# Fitting an antibody to a cystatin surface

The site on this Brassicaceae cystatin domain-containing protein poses a mixed chemical problem. Acidic and basic side chains lie beside methionines, aromatic rings and exposed backbone, so a binder must pair charges while covering nonpolar surface. The binder here is an antibody Fv, numbered sequentially along each chain. All structures and binding outcomes are computed, not measured.

Target: MKEEIGYLCGGWGPVRDIKDPHVEFIAKFAISEHNKQNNSGLRFQKKVVSGDMQPVSGMNYRLVFDVSDGDDGGSKTYEAQVYQACLDCRALAYFKPVN

Starting design: VH: EVQLQESGPSLVKPSQTLSLTCSVTGDSVEDYAWSWIRKFPGNKLEYMGYINTKGRTRYHPSLKSRISITRDTSKNQYYLQLNSVTTEDTATYYCASPSYGVWGAGTTVTVSS VL: DIVLTQSPATLSVTPGDSVSLSCRASQSIGTLLHWYQQKSHESPRLLIKYAFLLQSGIPSRFSGSGSGTDFTLSINSVETEDFGMYFCQQRLSYIDTFGGGTKLEIK

Structure prediction before any mutation:
């Protein structure tokens, strides 16, 4: 209830369909954009763990997901925020480790 | 492929409880959120409610006092109960998965004495 | 409650015409707007998710646009199999709502 009131008032609320292919696509976009900006090679690991969204003129996504460094290294958890306004209109706001 | 099939009575008397079953094949009922949606005469759709992966439910406010959605993971089914029905509950009832865009064939329920 | 208002209620066209169907939300829903087609004696068919994502198996003559409160479903060169009801659906609130529908019919 409280979280639903959040995005009904223009705030953040939970992504209801966390397994939706579009949600995964947004996470992969964030990883790809981060890799370009930082010359890194992080890879998406299986699924999006959790997420929130915020309706503005388009949609802000704030997603939590696991990535790998491509080696035998461990999996790491990141949070990223992506804005999407149209089919080809996306921007990465931030990409940061969780905990 | 995920497939959904509604089953239950086609005729229910006023004041009785409407009970419907949705049989799920091609995936596990506990892996996704599952919904009940009905279409009234006149082509109006009403989202009745859902049961999520944790077994928690949300219901349309107008139905909250009369509706129950449950599931049985061993049978791979989920259920609708609608208490104290009236003729205004006459509709075609669909089970659906919003995540897959998958709908059952629908079952028409008439509430009549 | 988030109210979805579809217009027009009925749209009469000849095959080959291009059309646009409107859905307006009572408050911003970002891009969380889906479009369905329902033909007589059939279950609803998901056409578009998230305002503009065409679903697998749906002909490319269908497209969606809009964000915030104003959304459009477009059909480029209507075919005879396209006649039927079209509904928009919002999934921002915890209980979805549907628009009242637009009937696309042959002129």
């Amino acid at each position: 209830m409280k979280e639903e009131i959040g995005y009904l008032c223009g705030g953040w609320g939970p992504v209801r369909d966390i397994k939706d292919p579009h949600v995964e696509f947004i996470a992969k976009f964030a990883i790809s954009e981060h890799n370009k900006q930082n010359n890194s090679g992080l890879r998406f690991q299986k699924k999006v763990v959790s997420g929130d969204m915020q309706p503005v003129s388009g949609m802000n996504y704030r997603l939590v997901f696991d990535v790998s460094d491509g080696d035998d290294g461990g999996s790491k958890t990141y949070e990223a925020q992506v804005y999407q306004a149209c089919l080809d209109c996306r921007a990465l706001a931030y990409f940061k480790p969780v905990n | 492929e995920v497939q959904l099939q509604e089953s239950g009575p086609s005729l229910v008397k006023p004041s009785q409880t409407l009970s419907l079953t949705c049989s799920v094949t091609g995936d596990s009922v506990e892996d996704y959120a599952w919904s009940w949606i009905r279409k009234f005469p006149g082509n109006k759709l009403e989202y009745m409610g859902y049961i999520n992966t944790k077994g928690r439910t949300r219901y349309h406010p107008s139905l909250k006092s009369r509706i129950s959605i449950t599931r049985d993971t061993s049978k791979n089914q989920y259920y609708l109960q609608l208490n104290s029905v009236t003729t205004e509950d006459t509709a075609t009832y669909y089970c659906a998965s919003p995540s897959y865009g998958v709908w059952g064939a629908g079952t028409t329920v008439t509430v009549s004495s | 409650d988030i109210v979805l208002t579809q217009s027009p209620a009925t749209l009469s066209v000849t095959p080959g015409d291009s059309v646009s169907l409107s859905c307006r939300a009572s408050q911003s829903i970002g891009t969380l707007l889906h479009w369905y087609q329902q033909k007589s004696h059939e279950s609803p068919r998901l056409l578009i998710k998230y305002a503009f994502l065409l679903q697998s198996g749906i002909p490319s003559r269908f497209s969606g646009s809009g964000s915030g409160t104003d959304f459009t479903l477009s059909i480029n060169s209507v075919e005879t199999e396209d006649f039927g009801m079209y509904f928009c659906q919002q999934r921002l609130s915890y209980i979805d709502t549907f628009g009242g529908g637009t009937k696309l019919e042959i002129k």

Each trial modifies the incumbent, the best design so far.

## Trial 1

Problem: Does light-chain K49G+Y50F+F52G+L92V make the binder stick better?

Solution: No, predicted binding is far worse, and no reliable complex emerges. In the incumbent, light-chain Lys49 and Tyr50 bond to target Asp20, Phe52 covers target Gln84, Cys86 and Leu87, and Leu92 meets target Tyr7 and Pro55. Removing both Asp20 bonds and shrinking two nonpolar side chains probably costs too much.

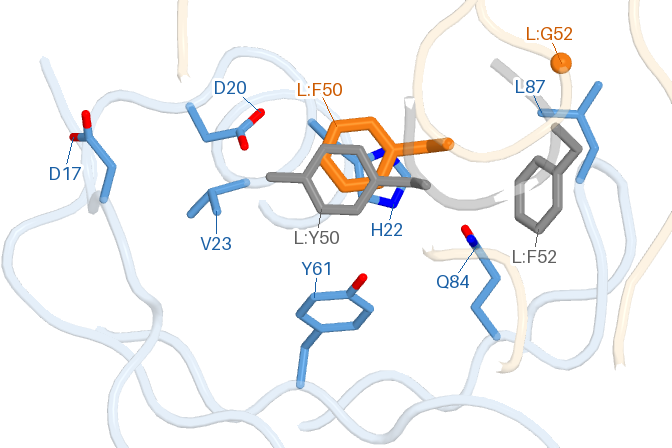
Light-chain Y50F and F52G near target Asp20, His22, Gln84 and Leu87, with old side chains gray, new ones orange and target residues blue. The close-ups each come from a single predicted structure, whose polar contacts are dashed; the text counts only contacts that most of the models share.

## Trial 2

Problem: If the incumbent acquires heavy-chain Y32F and light-chain Y50F+F52G+Y94I, which way does predicted binding move?

Solution: Sharply downward, with no dependable docking. Heavy-chain Tyr32 has no steady contact to lose, but light-chain Tyr94 lies against target Met1 and Glu4. Y50F and F52G recur from trial 1, making the missing hydroxyl and ring suspects, though neither is isolated.

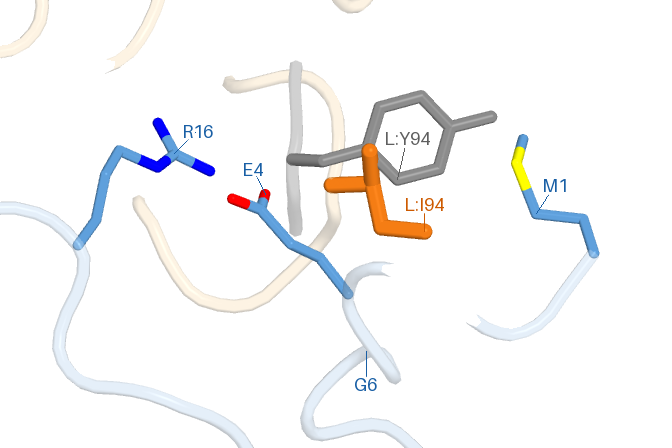
Light-chain Y94I near target Met1, Glu4 and Arg16.

## Trial 3

Problem: Would the binder bind better or worse after light-chain Y50W?

Solution: Better, the model predicts. Like tyrosine, this CDR-L2 tryptophan hydrogen-bonds to target Asp20 and rests against His22, but it also reaches target Met53 and Tyr61. The larger ring apparently buries more surface while keeping a donor. Y50W is carried forward.

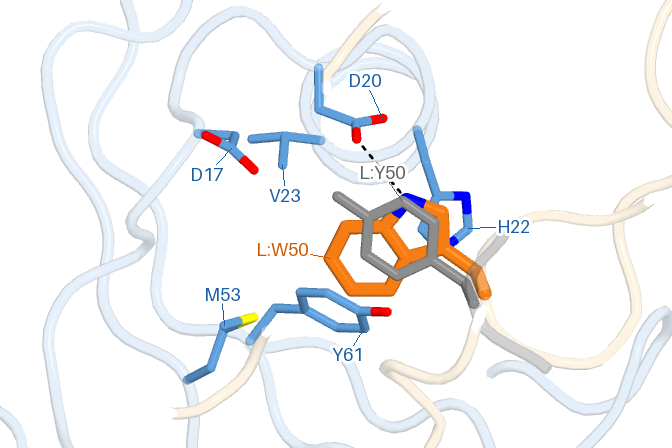
Light-chain Y50W near target Asp20, His22, Met53 and Tyr61.

## Trial 4

Problem: With light-chain W50P, is binding tightened or loosened?

Solution: Loosened, by the look of the prediction. Proline retains target His22 but gives up Asp20, Met53 and Tyr61, and light-chain Leu53 slips off His22. New contacts, including heavy-chain Tyr100 with target Lys19 and Pro21, seem insufficient compensation. The incumbent stays.

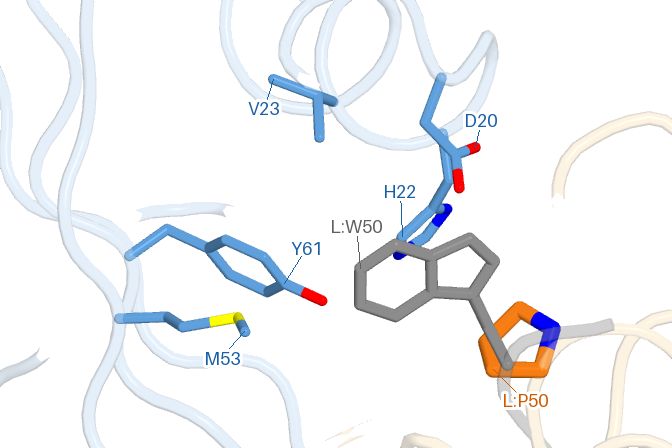
Light-chain W50P near target Asp20, His22, Met53 and Tyr61.

## Trial 5

Problem: Does light-chain I29A+T31N+L53A+Y94I improve the hold on the target?

Solution: No, computed binding is much worse, and the placement becomes uncertain. In the incumbent's light chain, Ile29 grazes target Pro55 and Met59, Thr31 meets target Gly58, Leu53 meets target His22, and Tyr94 contacts target Glu3, Glu4 and Arg16. Thinner nonpolar coverage is a plausible cause, but no single change can be blamed.

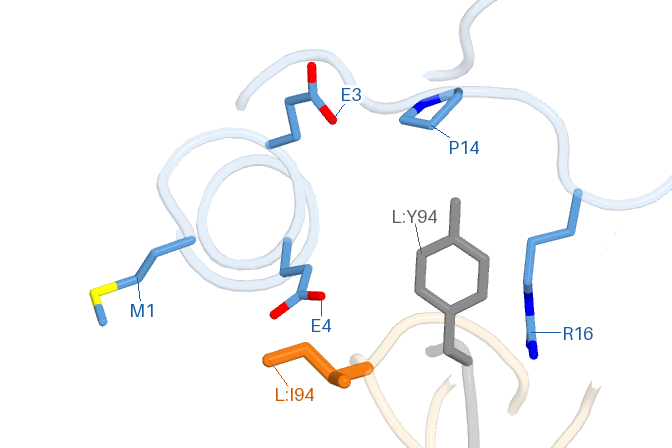
Light-chain Y94I near target Glu3, Glu4 and Arg16.

## Trial 6

Problem: Suppose the incumbent gains light-chain L32K. Where does binding go?

Solution: Steeply downward in the model, which finds no convincing complex. The CDR-L1 leucine only brushes target Met53 and Met59, yet lysine would put a charge beside those nonpolar side chains, where burying it is probably costly.

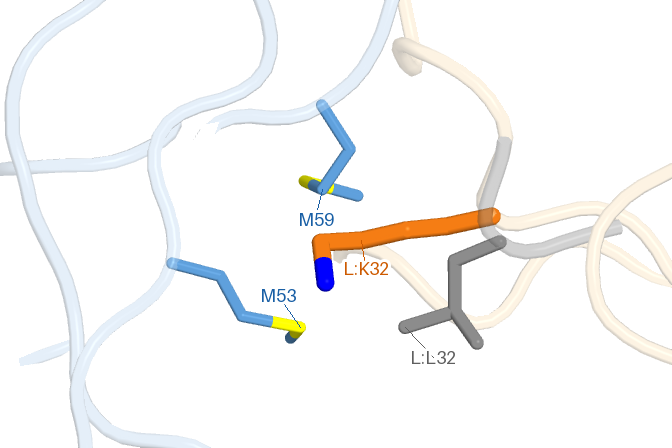
Light-chain L32K, laid onto the earlier design's pose, near target Met53 and Met59.

## Trial 7

Problem: Is binding better or worse after heavy-chain S99N and light-chain L53F+S93D+D96E?

Solution: Far worse, as predicted, with the docking unresolved. Beforehand, heavy-chain Ser99 hydrogen-bonds to target Asp17, light-chain Leu53 touches target His22, and light-chain Ser93 and Asp96 hold target Arg16 by a backbone bond and a salt bridge. Longer side chains may upset this polar network, though the individual effects are unknown.

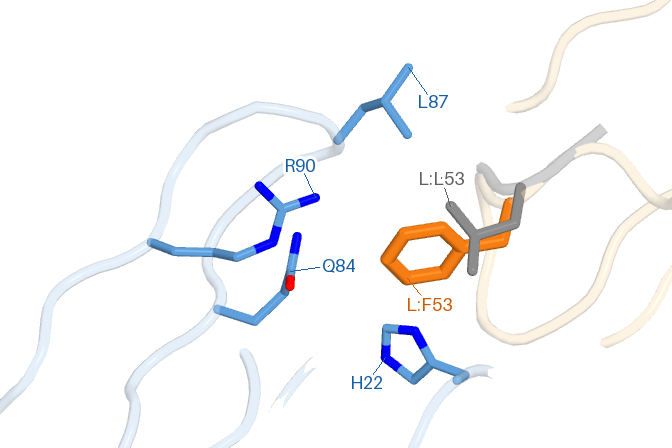
Light-chain L53F near target His22, Gln84 and Leu87.

## Trial 8

Problem: Do heavy-chain A33L+P98D and light-chain L32Y tighten or loosen binding?

Solution: They are predicted to tighten it. Two previously idle heavy-chain positions engage: Leu33 lies against target Arg16 and Asp17, and Asp98 forms a salt bridge with Arg16. Light-chain Tyr32 makes fuller contact with target Met53, while heavy-chain Asp31 gains a salt bridge to target Lys19. Charge pairing and closer packing may both help. All three changes are carried forward and share the credit.

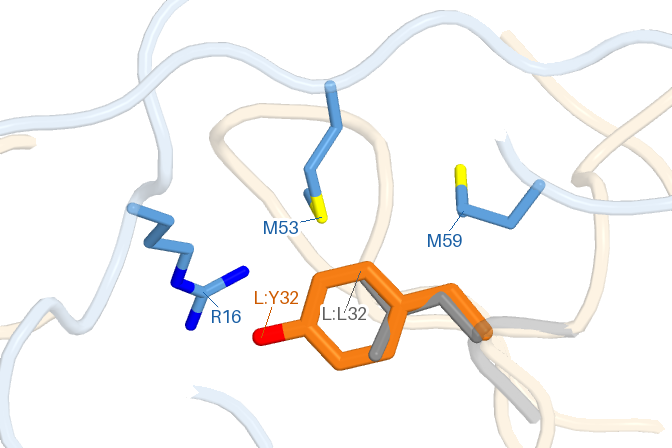
Light-chain L32Y near target Arg16, Met53 and Met59.

## Trial 9

Problem: Does light-chain K49R+F52I+R91K make the binder stick better?

Solution: No, modelled binding is far worse, with no trustworthy arrangement. Light-chain Lys49 pairs with target Asp20, Phe52 covers target Gln84 through Leu87, and Arg91 bonds to target Arg16 through backbone despite their like charges. The changes preserve charge, so shape is the likelier problem.

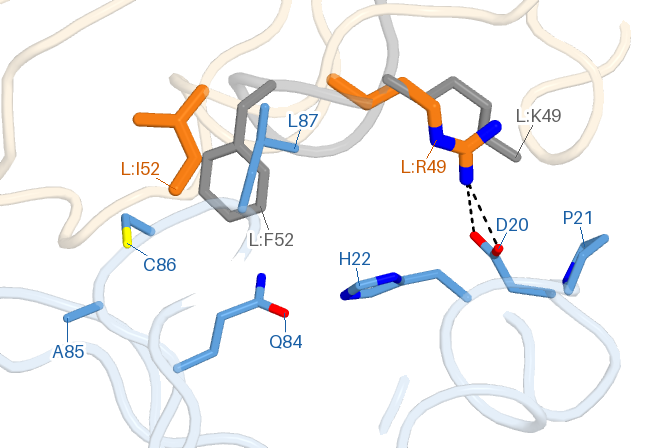
Light-chain K49R and F52I near target Asp20, Gln84, Cys86 and Leu87.

## Trial 10

Problem: If the incumbent acquires light-chain T31A, which way does binding move?

Solution: Far downward, the computation suggests, and the complex loses definition. This CDR-L1 threonine sits against target Gly58. Alanine may be too short to fill the space beside a glycine, although that modest contact hardly explains so large a fall.

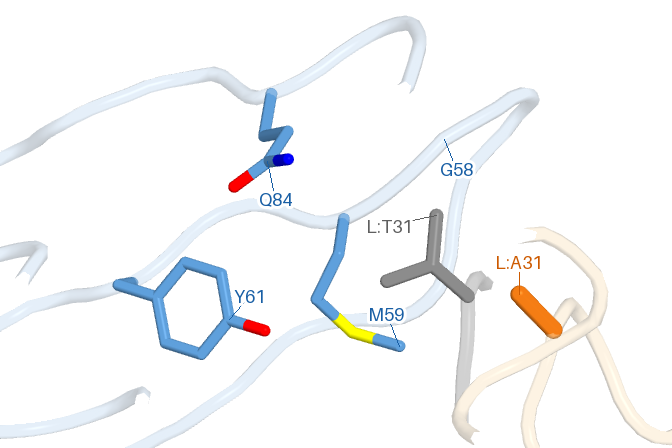
Light-chain T31A near target Gly58 and Met59.

## Trial 11

Problem: Would binding be better or worse after light-chain I29V?

Solution: Neither; it is expected to be similar. Both side chains merely skim target Pro55 and Met59, so the missing carbon probably matters little. Light-chain Thr31 gains target Met59, while light-chain Tyr94 loses target Glu3 and its backbone bond to Arg16. The incumbent keeps isoleucine.

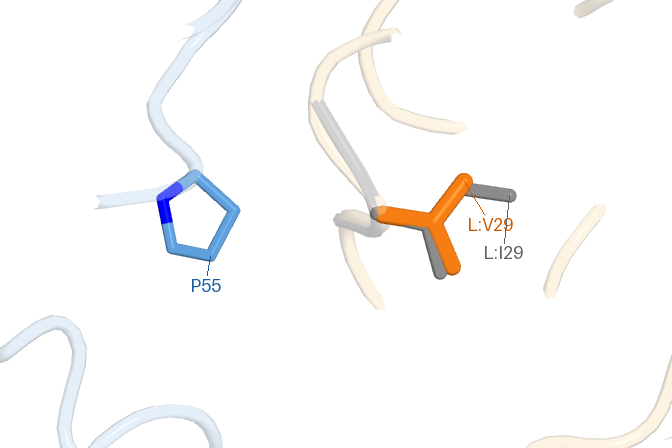
Light-chain I29V near target Pro55.

## Trial 12

Problem: With heavy-chain L33E+R58Y and light-chain W50Y, is binding tightened or loosened?

Solution: Greatly loosened in the prediction, leaving no credible fit. Glutamate replaces heavy-chain Leu33 beside target Arg16 and Asp17, and may be repelled by the aspartate. Heavy-chain Arg58, which touches target Met1, is also replaced, and W50Y undoes the change from trial 3. Any of these could contribute.

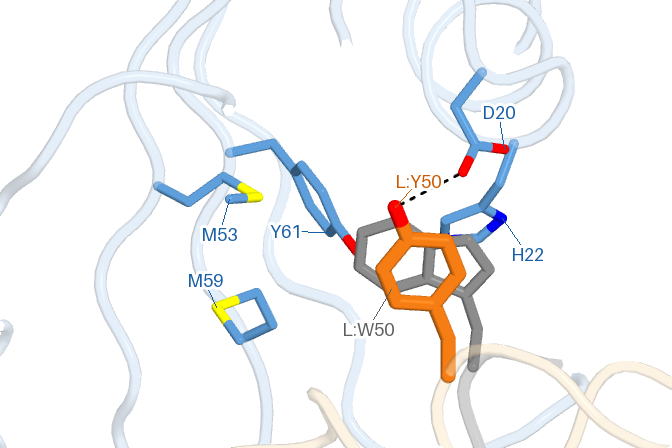
Light-chain W50Y near target Asp20, His22, Met53 and Tyr61.

## Trial 13

Problem: Does light-chain W50Y+L53I+Y94F improve binding?

Solution: No, predicted binding is worse. Light-chain Tyr50 keeps target Asp20 and His22 but misses Met53 and Tyr61, while Ile53 meets target His22 as leucine does. Light-chain Phe94 retains target Glu4 but loses Glu3 and the backbone bond to Arg16. Reduced coverage at light-chain positions 50 and 94 probably explains the decline.

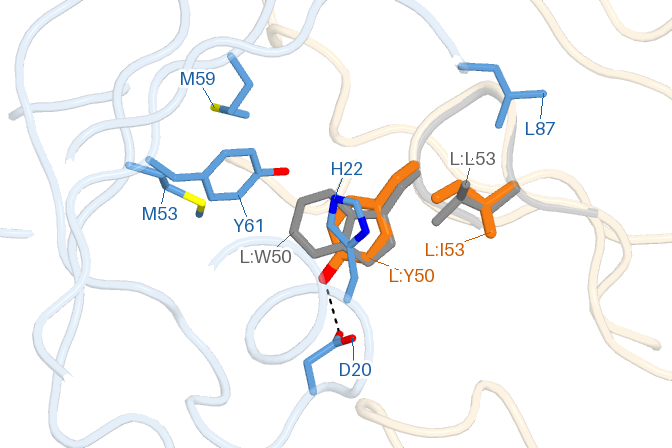
Light-chain W50Y and L53I near target Asp20, His22, Met53 and Tyr61.

## Trial 14

Problem: Suppose the incumbent gains light-chain F52W. Where does binding go?

Solution: Steeply downward, according to the model. Tryptophan covers the same target residues as phenylalanine, Gln84 through Leu87, and light-chain Arg91 loses its backbone bond to target Arg16. These contacts do not account for the size of the drop; the bulkier ring may subtly shift the binder.

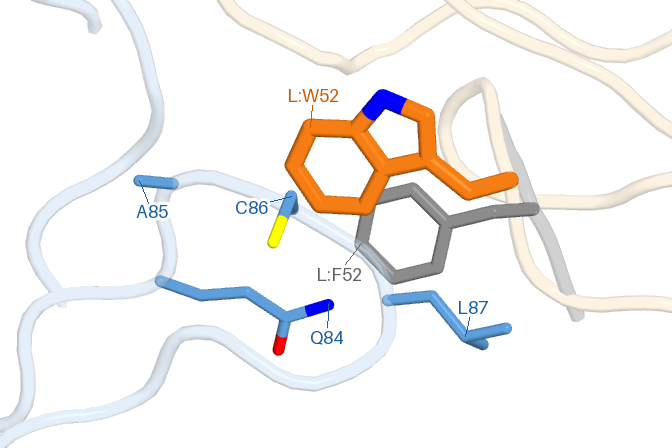
Light-chain F52W near target Gln84, Ala85, Cys86 and Leu87.

## Trial 15

Problem: Is binding better or worse after heavy-chain D31T+R58F+D98L?

Solution: Worse, the computation indicates. Heavy-chain positions 31 and 98 surrender salt bridges to target Lys19 and Arg16, and position 58 trades target Met1 for a faint touch on Glu3. Light-chain Ile2 also leaves target Leu8. Neutral side chains seem poor partners for this charged region.

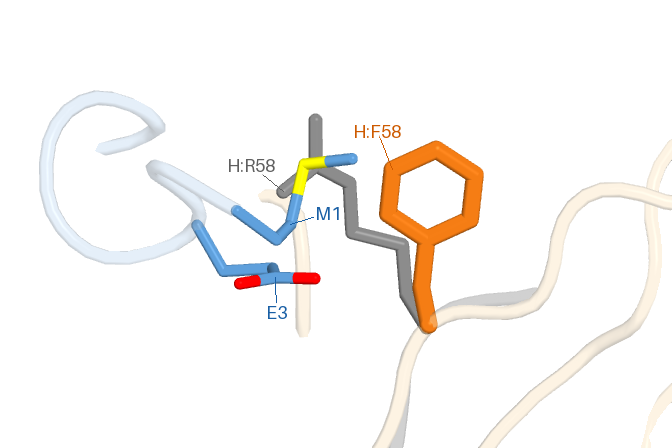
Heavy-chain R58F near target Met1 and Glu3.

## Trial 16

Problem: Do heavy-chain Y50H and light-chain S28R+D96I tighten or loosen binding?

Solution: They loosen predicted binding greatly, and no clear docking remains. Heavy-chain Tyr50 rests against target Arg16, and light-chain Asp96 balances that arginine's charge, which isoleucine cannot do. Light-chain Ser28 hydrogen-bonds to the backbone of target Val56, where arginine may be too long. The effects cannot be separated.

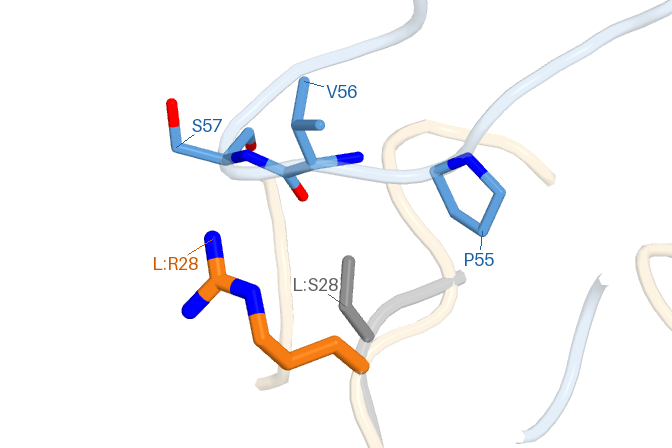
Light-chain S28R, laid onto the earlier design's pose, near target Pro55, Val56 and Ser57.

## Trial 17

Problem: Does heavy-chain W34R with light-chain W50P+L53F+S93P make the binder stick better?

Solution: Yes, predicted binding improves. Light-chain Pro50 again keeps only target His22, but Phe53 now extends from His22 to target Phe25, Gln84 and Leu87. Light-chain Pro93 exchanges a backbone bond to target Arg16 for contact with Glu4. Heavy-chain position 34 has no steady contact before or after.

Elsewhere, light-chain Thr31 and Tyr32 gain target Met59, while heavy-chain Asp31 loses its salt bridge and light-chain Arg91 its backbone bond. W50P alone is unfavorable in trial 4, and L53F belongs to a losing set in trial 7, so context seems to matter: proline may leave room for the phenylalanine. No change is isolated, and all four are carried forward.

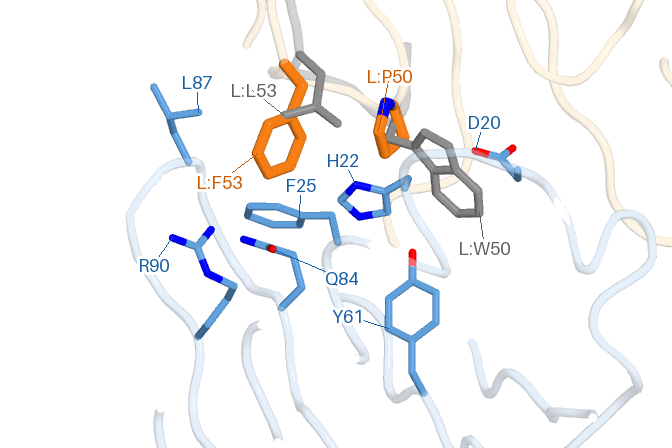
Light-chain W50P and L53F near target His22, Phe25, Gln84 and Leu87.

## Trial 18

Problem: If the incumbent acquires light-chain G30I, which way does binding move?

Solution: Far downward in the model, with no settled complex. The CDR-L1 glycine lightly borders target Pro55 through Met59. A branched side chain probably crowds that stretch or distorts the binder's loop.

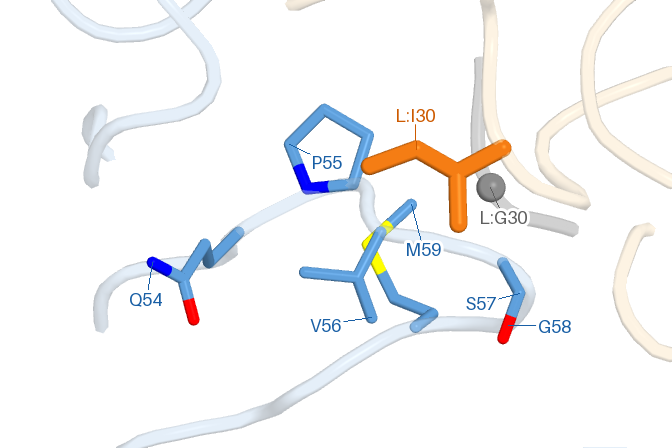
Light-chain G30I, laid onto the earlier design's pose, near target Pro55, Val56, Ser57, Gly58 and Met59.

## What this target wants

The best design comes from trial 17, with a confidently modelled interface and far better predicted binding than the start. It carries heavy-chain A33L+W34R+P98D and light-chain L32Y+Y50P+L53F+S93P.

Final design: VH: EVQLQESGPSLVKPSQTLSLTCSVTGDSVEDYLRSWIRKFPGNKLEYMGYINTKGRTRYHPSLKSRISITRDTSKNQYYLQLNSVTTEDTATYYCASDSYGVWGAGTTVTVSS VL: DIVLTQSPATLSVTPGDSVSLSCRASQSIGTYLHWYQQKSHESPRLLIKPAFFLQSGIPSRFSGSGSGTDFTLSINSVETEDFGMYFCQQRLPYIDTFGGGTKLEIK

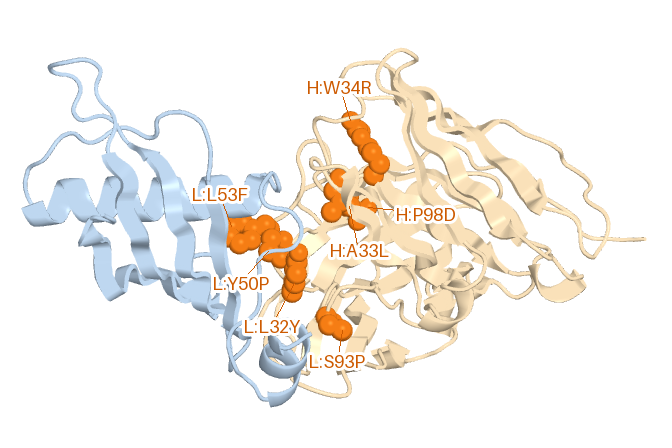
The final complex, with the target pale blue, the binder pale orange and side chains that differ from the start as orange spheres.

Around target Arg16, the predictions favor acidic partners at heavy-chain 98 and light-chain 96, with tyrosines at heavy-chain 50 and light-chain 94. Heavy-chain Leu33 and Ser99 attend target Asp17, and light-chain Lys49 pairs with target Asp20. Support for these positions comes from contacts and grouped changes.

Around target His22 and Gln84 through Leu87, the predictions favor rings of well-matched size: light-chain Phe52, together with either Trp50 or, in the final combination, Pro50 and Phe53. Along target Met53 through Met59, they favor a close fit from light-chain Ser28, Gly30 and Thr31, with an uncharged side chain such as tyrosine at position 32.

The predictions argue against bulk at light-chain 30, alanine at 31, lysine at 32, tryptophan at 52 and proline at 50 without accompanying changes, and against stripping several charge pairs at once.